# Tuning an antibody against a DUF6771 family protein

The target is a DUF6771 family protein from Sphingomonadaceae.

Target sequence: MTSLMISTILAVIERSPQWVRHDLGSRETAIRARAEETLAAMIAAAVQDERDAPSTMQQLTPPLPRPSR

Starting antibody Fv, numbered sequentially along each chain: VH: QVQLQQSGPRLVRPSQTLSLTCAISGDSVSKRLIIWSWIRQSPSRGLEWLGRTFLTSRWHNDYAVSVKSRITVNPDTSRNQFTLQLNSVTPEDTALYYCARRLVLTLGDDTSDLYYWGQGTLVTVSS VL: QSALTQPASVSGSPGQSITISCTGTSSNIGGGGFVNWYQQHPDKAPKVLLYEVTKRLSGVSSRFSGSKSGNTASLTISGLQAEDQADYHCSSRGSGGSTVFGGGTKLTVL

Folding the sequences together gives this model.
């Protein structure tokens, strides 16, 4: 359980878009908060998919191509 | 497959409000972590990002400084669309307007459809 | 006035390599900002070629590559072909979660 959860979260963090990664360090409170909320939503969705349907993270993002900015 | 279908008036009078709609098929405007944007293009200014809306645990909006006092971008979950409202238009707002969709996160290998753009709507602002 | 500076035009012959520059500031490209590149043929919507500086969308030829150094991003097209004749735009981060574009570059294939 704990090892699978860590792997799931690492996959989300590894695939996070550059704007999220960059803005987590922003000194502008609103910009930083937006990135923090976005990352938290990404992690929460991935963790929920593991609990409800332990099939994979693929249910969080469909197989269709979707790059982020 | 996702499609974005734009609609709205092509002629708007100065001082009026420009309203455009981007209808979504093959996806849902209320899905988390999808960015819905408006971009316009004119010969004098080129491509110009106007604003976006997207959902995490709550809706977020960002707007370009140049239009921030006049713009609203709204999701419409009941009609599965999102809209652009630009108040107090002038002839400088004449442009080809695009709506666009982008995922915040993808874990799949195929990225060929990661960005979707609508067909564009030419809006002329004149008396 | 575009926030990012691109040359107005670039030309090259079939088979050659060309590079299109996109110069910003420490507030965008130089400050760790992402960079996207777009191709736009006449009367068409822009298509994203590259995102996050170097990443190609699926189906985009490996002849297109991107890089960034300091405040300047570059799009390189190798093995130039007639169908590459188009307008090319760059974008990066702006203030308050916004995006800014370059003024565009017209590529002519001779």
């Amino acid at each position: 359980m704990t090892s699978l959860m860590i792997s799931t979260i690492l996959a989300v963090i590894e695939r996070s878009p550059q704007w999220v990664r960059h803005d987590l360090g922003s000194r502008e409170t609103a910009i930083r908060a937006r990135a923090e909320e976005t990352l938290a939503a990404m992690i929460a969705a991935a963790v929920q998919d593991e609990r409800d349907a332990p099939s994979t993270m693929q249910q969080l993002t469909p197989p269709l191509p979707r790059p982020s900015r | 497959q996702v499609q974005l279908q734009q609609s709205g008036p092509r002629l708007v009078r100065p001082s009026q409000t420009l309203s455009l709609t981007c209808a979504i098929s093959g996806d849902s405007v209320s899905k988390r972590l999808i960015i819905w944007s408006w971009i316009r293009q004119s010969p004098s200014r080129g491509l110009e990002w106007l604003g976006r809306t997207f959902l995490t645990s709550r809706w977020h909006n960002d707007y370009a400084v140049s239009v921030k006092s006049r713009i609203t971008v709204n999701p419409d979950t009941s009609r599965n669309q999102f809209t652009l409202q630009l108040n107090s238009v002038t002839p400088e707002d004449t442009a080809l307007y695009y709506c666009a969709r982008r995922l915040v996160l993808t874990l799949g290998d195929d990225t060929s459809d990661l960005y979707y753009w609508g067909q564009g709507t030419l809006v002329t602002v004149s008396s | 006035q575009s926030a990012l500076t691109q040359p107005a035009s670039v030309s090259g012959s079939p088979g050659q390599s060309i590079t299109i520059s996109c110069t910003g500031t420490s507030s965008n490209i130089g400050g760790g900002g992402f960079v996207n590149w777009y191709q736009q043929h006449p009367d068409k919507a822009p298509k994203v070629l590259l995102y996050e500086v170097t990443k190609r969308l699926s189906g985009v030829s490996s002849r297109f590559s991107g890089s960034k150094s300091g405040n300047t991003a570059s799009l390189t097209i190798s093995g130039l072909q007639a169908e590459d004749q188009a307008d090319y735009h760059c974008s990066s981060r702006g203030s308050g979660g916004s995006t800014v574009f370059g003024g565009g570059t017209k590529l002519t294939v001779l």

Every verdict on binding here is computed from predicted structures, and neither the structures nor the outcomes have been measured.

## 1. Heavy-chain T106→I/S112→E

Both positions lie in CDR-H3, where T106 grazes target R15 and S112 has no lasting contact with the target. The modelled interface after T106→I/S112→E is plausibly less stable.

The mutant finds no reliable pose, so contacts cannot tell us which mutation is responsible. The starting design remains the parent, the design on which the next mutant is built.

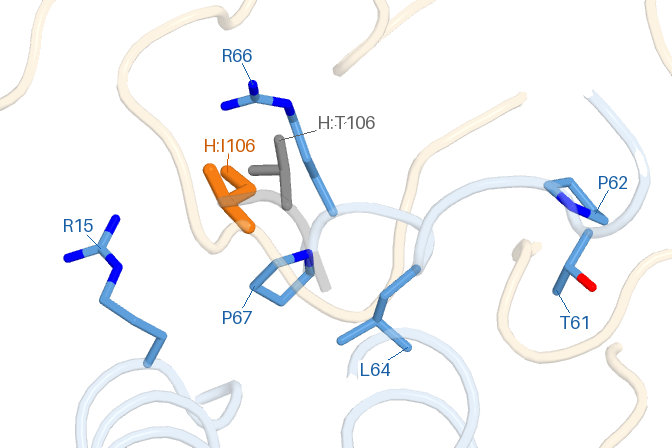
Heavy-chain T106→I with target residues including R15, T61 and P62, showing the old side chain in gray, the new one in orange and the target's residues in blue. In every panel, a dashed line is a polar contact in that particular model; only those that persist from model to model count as bonds in the text.

## 2. Light-chain F34→V

In CDR-L1, F34 rests its ring against target W19. The F34→V mutant, modelled in complex with the target, is seemingly no different as a binder.

The pose shifts and valine settles against target Q18, perhaps making up for the lost aromatic contact. The parent keeps F34.

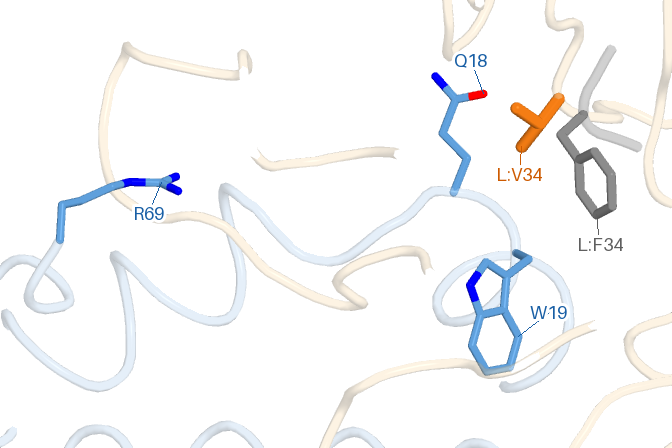
Light-chain F34→V with target Q18, W19 and R69.

## 3. Heavy-chain G108→S

G108 sits in CDR-H3, just within reach of target R15. It would seem that G108→S leaves predicted affinity higher, and this mutant becomes the parent.

Serine also only brushes R15, so its direct contacts do not explain the gain. It is less flexible than glycine and may steady the loop in a shape that suits the target.

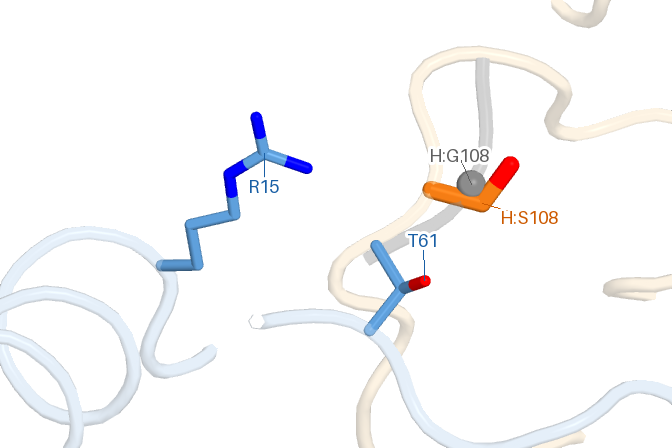
Heavy-chain G108→S with target R15 and T61.

## 4. Heavy-chain T106→S/D109→E

In the parent's CDR-H3, T106 lightly touches target R15, while D109 forms a salt bridge with it. The T106→S/D109→E mutant is predicted to bind far worse.

Serine keeps the light touch, but glutamate finds no steady partner. The pose shifts, and heavy-chain H60 loses its hydrogen bond to target R34. Glutamate's extra carbon may misplace the charge, though the two mutations are not separated here. Neither is kept.

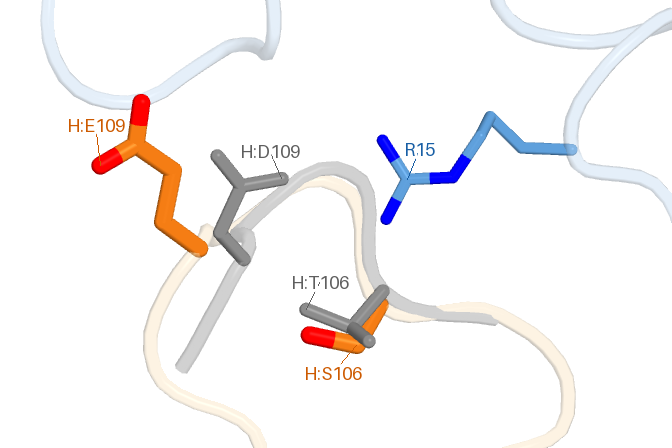
Heavy-chain T106→S/D109→E with target R15.

## 5. Heavy-chain R32→T

R32 belongs to CDR-H1 and makes no consistent contact with the target. Grafting R32→T onto the parent leaves its predicted grip unchanged.

Threonine does not engage the target either, which probably explains why removing a positive charge matters so little. The parent keeps R32.

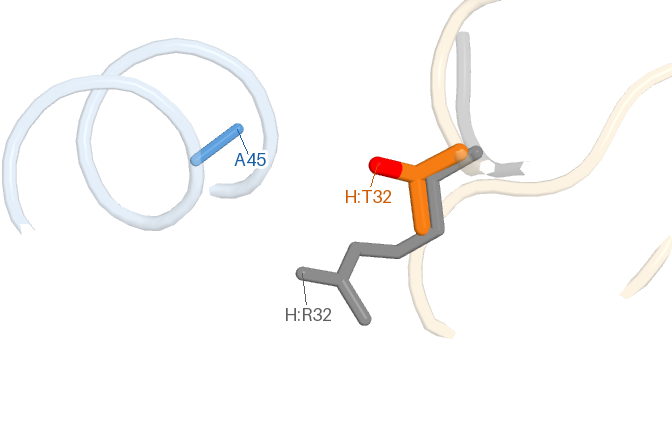
Heavy-chain R32→T with target A45.

## 6. Heavy-chain D109→S

This mutation replaces the CDR-H3 aspartate that pairs with target R15. In the predictions, the mutant underperforms the parent by a wide margin.

No dependable pose emerges. A neutral serine cannot form a salt bridge, and the longer glutamate did not hold one earlier, suggesting that both charge and reach matter here. D109 stays.

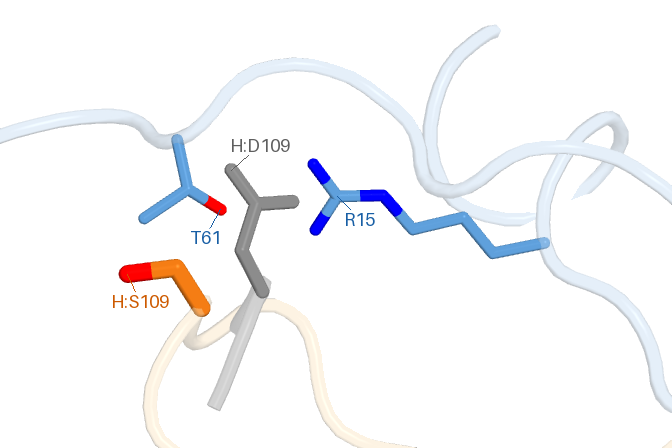
Heavy-chain D109→S with target R15 and T61.

## 7. Heavy-chain L33→V/light-chain G31→A

Heavy-chain L33, in CDR-H1, leans on target A41 and M42. Light-chain G31, in CDR-L1, makes a backbone hydrogen bond to target H22. The modelled interface after both mutations is plausibly more stable, and the pair joins the parent.

In a shifted pose, valine retains A41 and M42 and adds target T38, while alanine only skims H22. Heavy-chain T56 now meets target E37, and light-chain F34 meets H22. The shorter valine may let the target helix seat more snugly, but the gain cannot be assigned to either mutation alone.

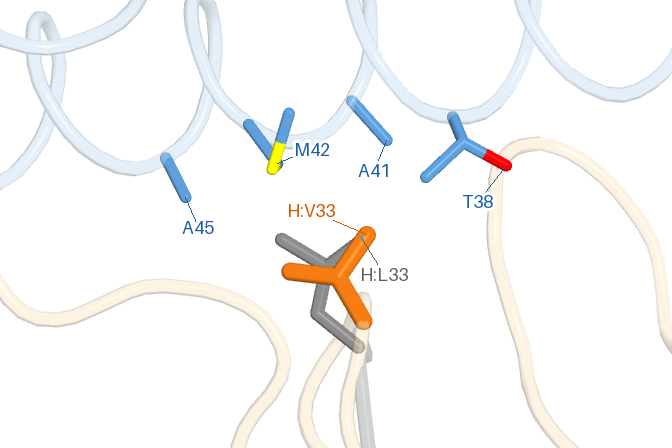
Heavy-chain L33→V with target T38, A41, M42 and A45.

## 8. Heavy-chain H60→S

H60, in CDR-H2, lies against target R34 and hydrogen-bonds to both it and target E37. Modelled with the target, the H60→S mutant is seemingly neither a stronger nor a weaker binder.

Serine retains only a faint contact with R34. Nearby heavy-chain R58 and D62, which pair with E37 and R34 respectively, may be enough to secure this patch. The parent keeps H60.

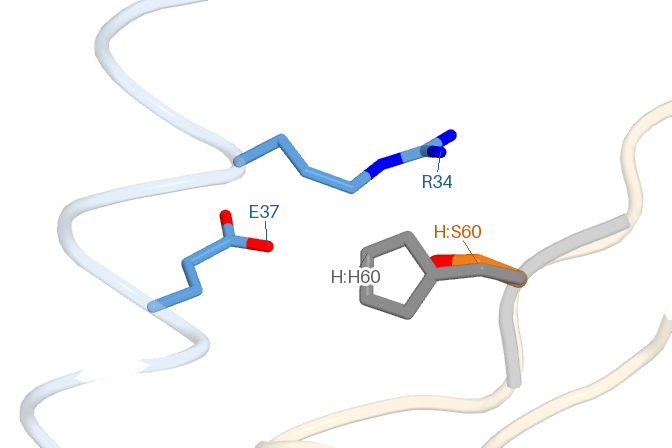
Heavy-chain H60→S with target R34 and E37.

## 9. Light-chain E52→S

In CDR-L2, E52 sits against target P17 and Q18 and hydrogen-bonds to the Q18 backbone. It would seem that E52→S leaves computed affinity much lower.

The pose shifts, and serine makes no sustained contact. It is probably too short to reach the backbone of the target where the glutamate did. E52 is retained.

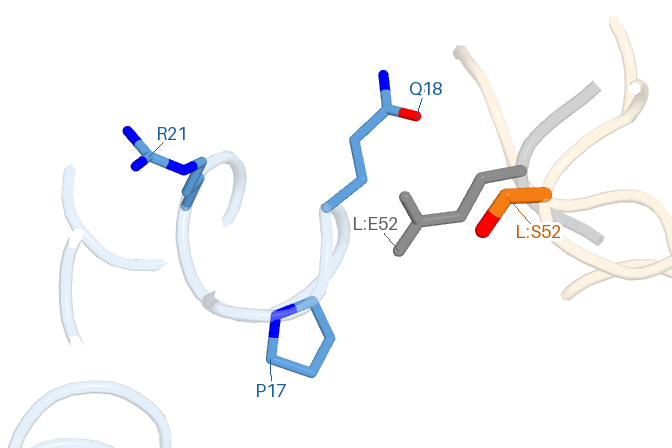
Light-chain E52→S with target P17, Q18 and R21.

## 10. Heavy-chain L107→K

L107, in CDR-H3, covers target A11 and V12 and makes a backbone hydrogen bond to target R15. For the L107→K mutant, predicted binding is worse.

Lysine forms a salt bridge with target D49 in a shifted pose, giving up the leucine's contacts. The new charge pair apparently does not repay the lost hydrophobic packing and hydrogen bond. The parent keeps L107.

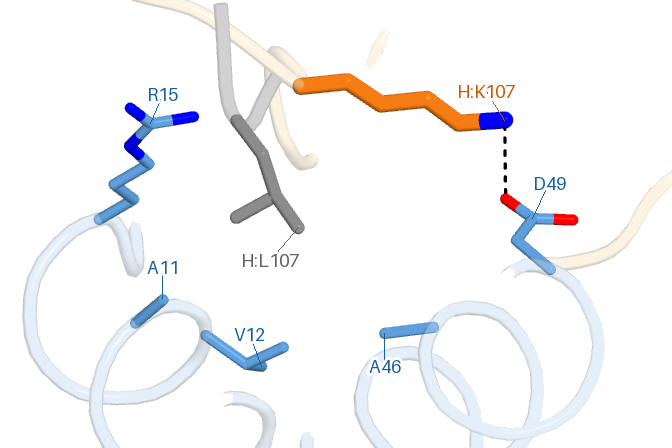
Heavy-chain L107→K with target A11, V12, R15, A46 and D49.

## 11. Light-chain F34→I/E52→R

In the parent, F34 of CDR-L1 contacts target Q18, W19 and H22. E52 of CDR-L2 lies against target P17 and Q18, bonding to the latter's backbone. Grafting F34→I/E52→R onto the parent greatly loosens its predicted grip.

The pose is too uncertain to read new contacts from. Since changing E52 alone was costly and an earlier parent tolerated valine at 34, the charge reversal is the likelier cause, though it is not isolated. Both mutations are dropped.

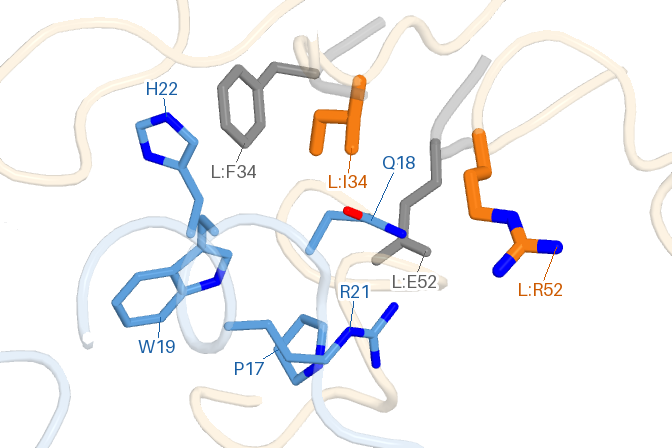
Light-chain F34→I/E52→R laid onto the parent's pose, with target P17, Q18, W19, R21 and H22.

## 12. Heavy-chain L107→E/light-chain R93→Q

Heavy-chain L107 contacts target A11, V12 and R15, while light-chain R93, in CDR-L3, forms a salt bridge with target D23. The double mutant is predicted to fall far short of the parent.

The antibody adopts a different pose. Glutamate lands against target D49, bringing like charges together, and glutamine hydrogen-bonds to the backbone of target Q18 and W19 instead of pairing with D23. Repulsion, lost packing and the missing salt bridge could all contribute. The parent is unchanged.

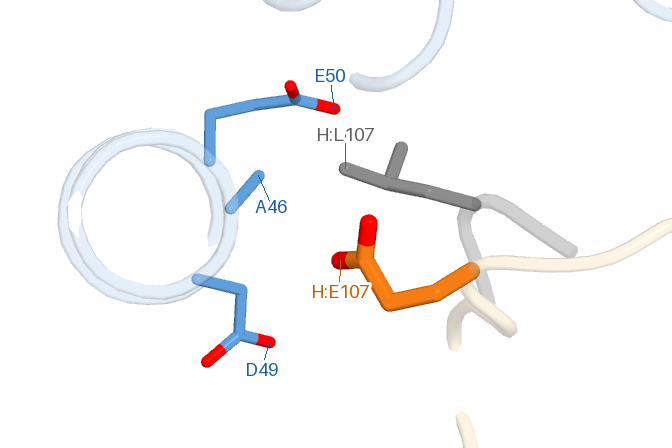
Heavy-chain L107→E with target A46, D49 and E50, the parent laid onto the new pose.

## 13. Heavy-chain V33→I/light-chain R93→N

Heavy-chain V33 nestles among target T38, A41 and M42, and light-chain R93 pairs with target D23. The modelled interface after these mutations is plausibly far less stable.

Isoleucine loses T38, and asparagine merely grazes target W19. As the pose shifts, heavy-chain S108 and D109 lose their bonds to target R15, and light-chain F34 leaves W19. Heavy-chain R52 and F54 move onto W19, and light-chain G96 gains a backbone hydrogen bond to target R34, but these seem poor substitutes for the lost salt bridges. Neither mutation is kept.

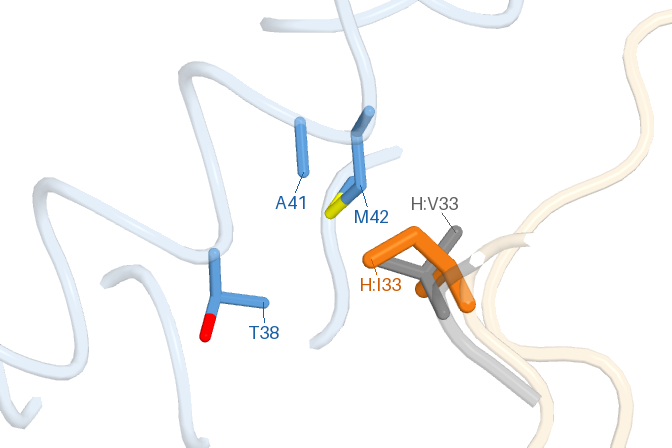
Heavy-chain V33→I with target T38, A41 and M42.

## 14. Heavy-chain T106→Q

Here CDR-H3 residue T106, with its glancing contact to target R15, changes alone. The T106→Q mutant, modelled in the complex, seems no different as a binder.

Glutamine is just as peripheral, suggesting that this side chain contributes little directly. The parent keeps threonine.

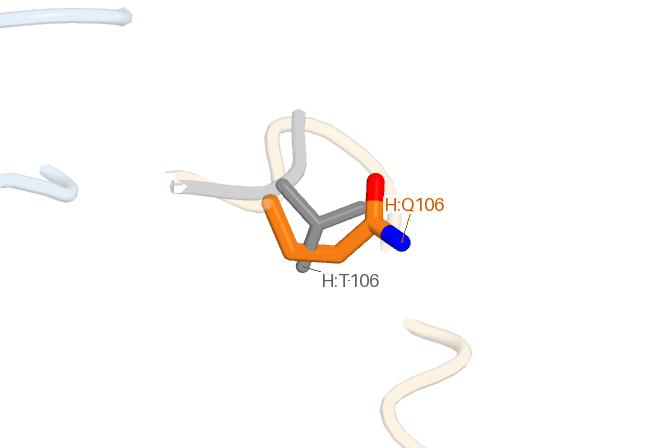
Heavy-chain T106→Q, with no target residue close enough to be drawn.

## 15. Light-chain G97→F

G97, in CDR-L3, has no regular contact with the target. It would seem that G97→F leaves predicted affinity higher, and the mutation is carried forward.

The new ring lies against target I31 and R34. It probably covers surface that glycine left open, since an aromatic ring suits both a hydrophobic isoleucine and the long side chain of an arginine.

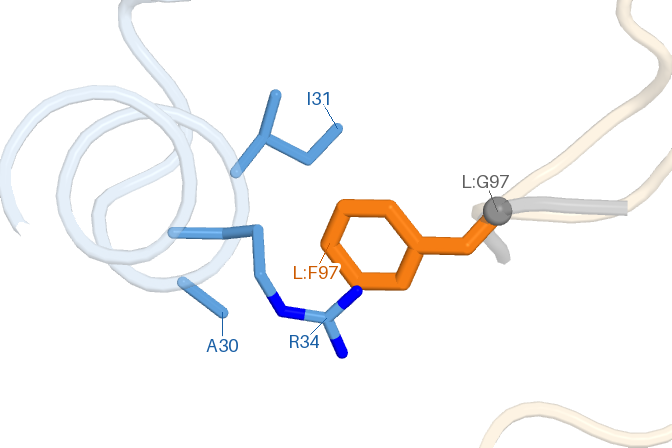
Light-chain G97→F with target A30, I31 and R34, the previous parent laid onto the new pose.

## 16. Heavy-chain L107→V/light-chain R93→F

Heavy-chain L107 still covers target A11 and V12 and bonds to target R15, and light-chain R93 still pairs with target D23. This mutant is expected to bind far worse.

Valine preserves the backbone hydrogen bond to R15 but no longer reaches A11 or V12. Phenylalanine trades the salt bridge for contact with target W19. Either loss could account for the drop, and both mutations are discarded.

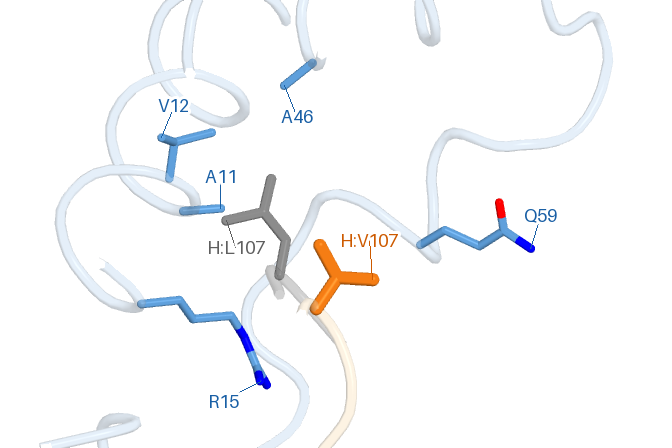
Heavy-chain L107→V with target residues including A11, V12 and R15.

## 17. Heavy-chain L105→W

L105, in CDR-H3, fits against target V12, R15 and M42. In the predictions, L105→W performs like the parent.

Tryptophan keeps V12 and M42 and exchanges R15 for target A46, while heavy-chain T106 gains a backbone hydrogen bond to R15. However, heavy-chain L107 loses V12 and light-chain F34 loses target Q18, so gains and losses may cancel. The parent keeps L105.

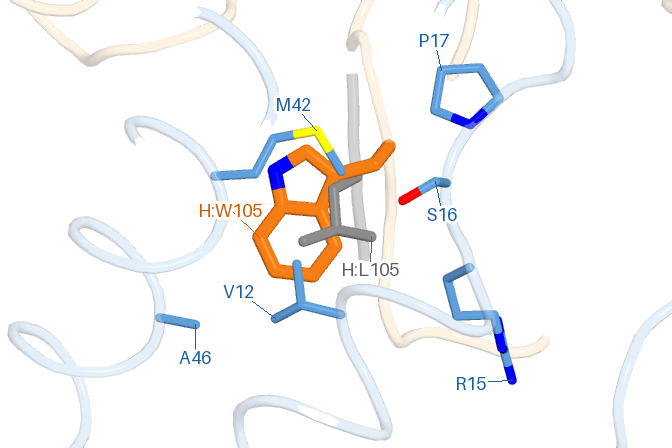
Heavy-chain L105→W with target residues including V12, R15, M42 and A46.

## The final design

The best design is mutant 15, which carries heavy-chain L33→V/G108→S and light-chain G31→A/G97→F. It is predicted to bind far better than the starting antibody, and its interface is modelled with confidence.

Final sequence: VH: QVQLQQSGPRLVRPSQTLSLTCAISGDSVSKRVIIWSWIRQSPSRGLEWLGRTFLTSRWHNDYAVSVKSRITVNPDTSRNQFTLQLNSVTPEDTALYYCARRLVLTLSDDTSDLYYWGQGTLVTVSS VL: QSALTQPASVSGSPGQSITISCTGTSSNIGAGGFVNWYQQHPDKAPKVLLYEVTKRLSGVSSRFSGSKSGNTASLTISGLQAEDQADYHCSSRGSGFSTVFGGGTKLTVL

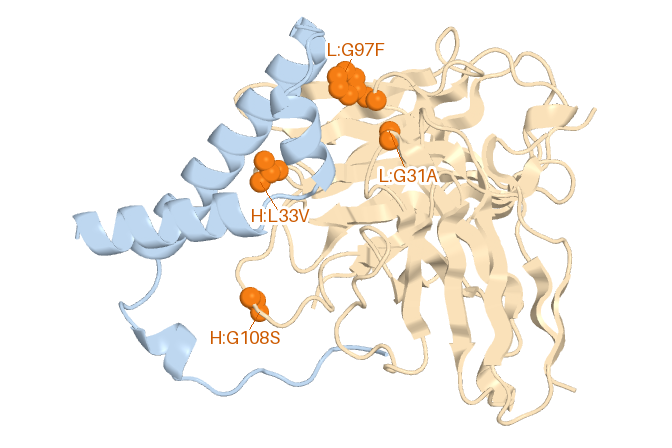
The whole final complex, with the target in pale blue, the antibody in pale orange and the side chains that differ from the start as orange spheres.

## What this target wants from a binder

The predictions favor a CDR-H3 arranged around target R15. That means aspartate at heavy-chain 109 for the salt bridge, and serine over glycine at 108, which makes a backbone hydrogen bond to R15 in the final model. Beside them, leucine at 107 covers target A11 and V12, and either leucine or tryptophan at 105 meets target V12 and M42.

On the light chain, they favor glutamate at 52 to reach the backbone of target Q18, and phenylalanine at 97 against target I31 and R34. Arginine at 93, opposite target D23, also looks valuable: every mutant lacking it is predicted to bind far worse, although each carries a second mutation. Heavy-chain V33, facing target A41 and M42, and light-chain A31 are supported only as a pair.

There is some latitude at heavy-chain 32, 60 and 106 and at light-chain 34, each of which tolerates the one substitution tested on its own. The changes to avoid, by these predictions, are replacing heavy-chain D109, shortening light-chain E52 or reversing its charge, putting a charge at heavy-chain 107 and, probably, giving up light-chain R93.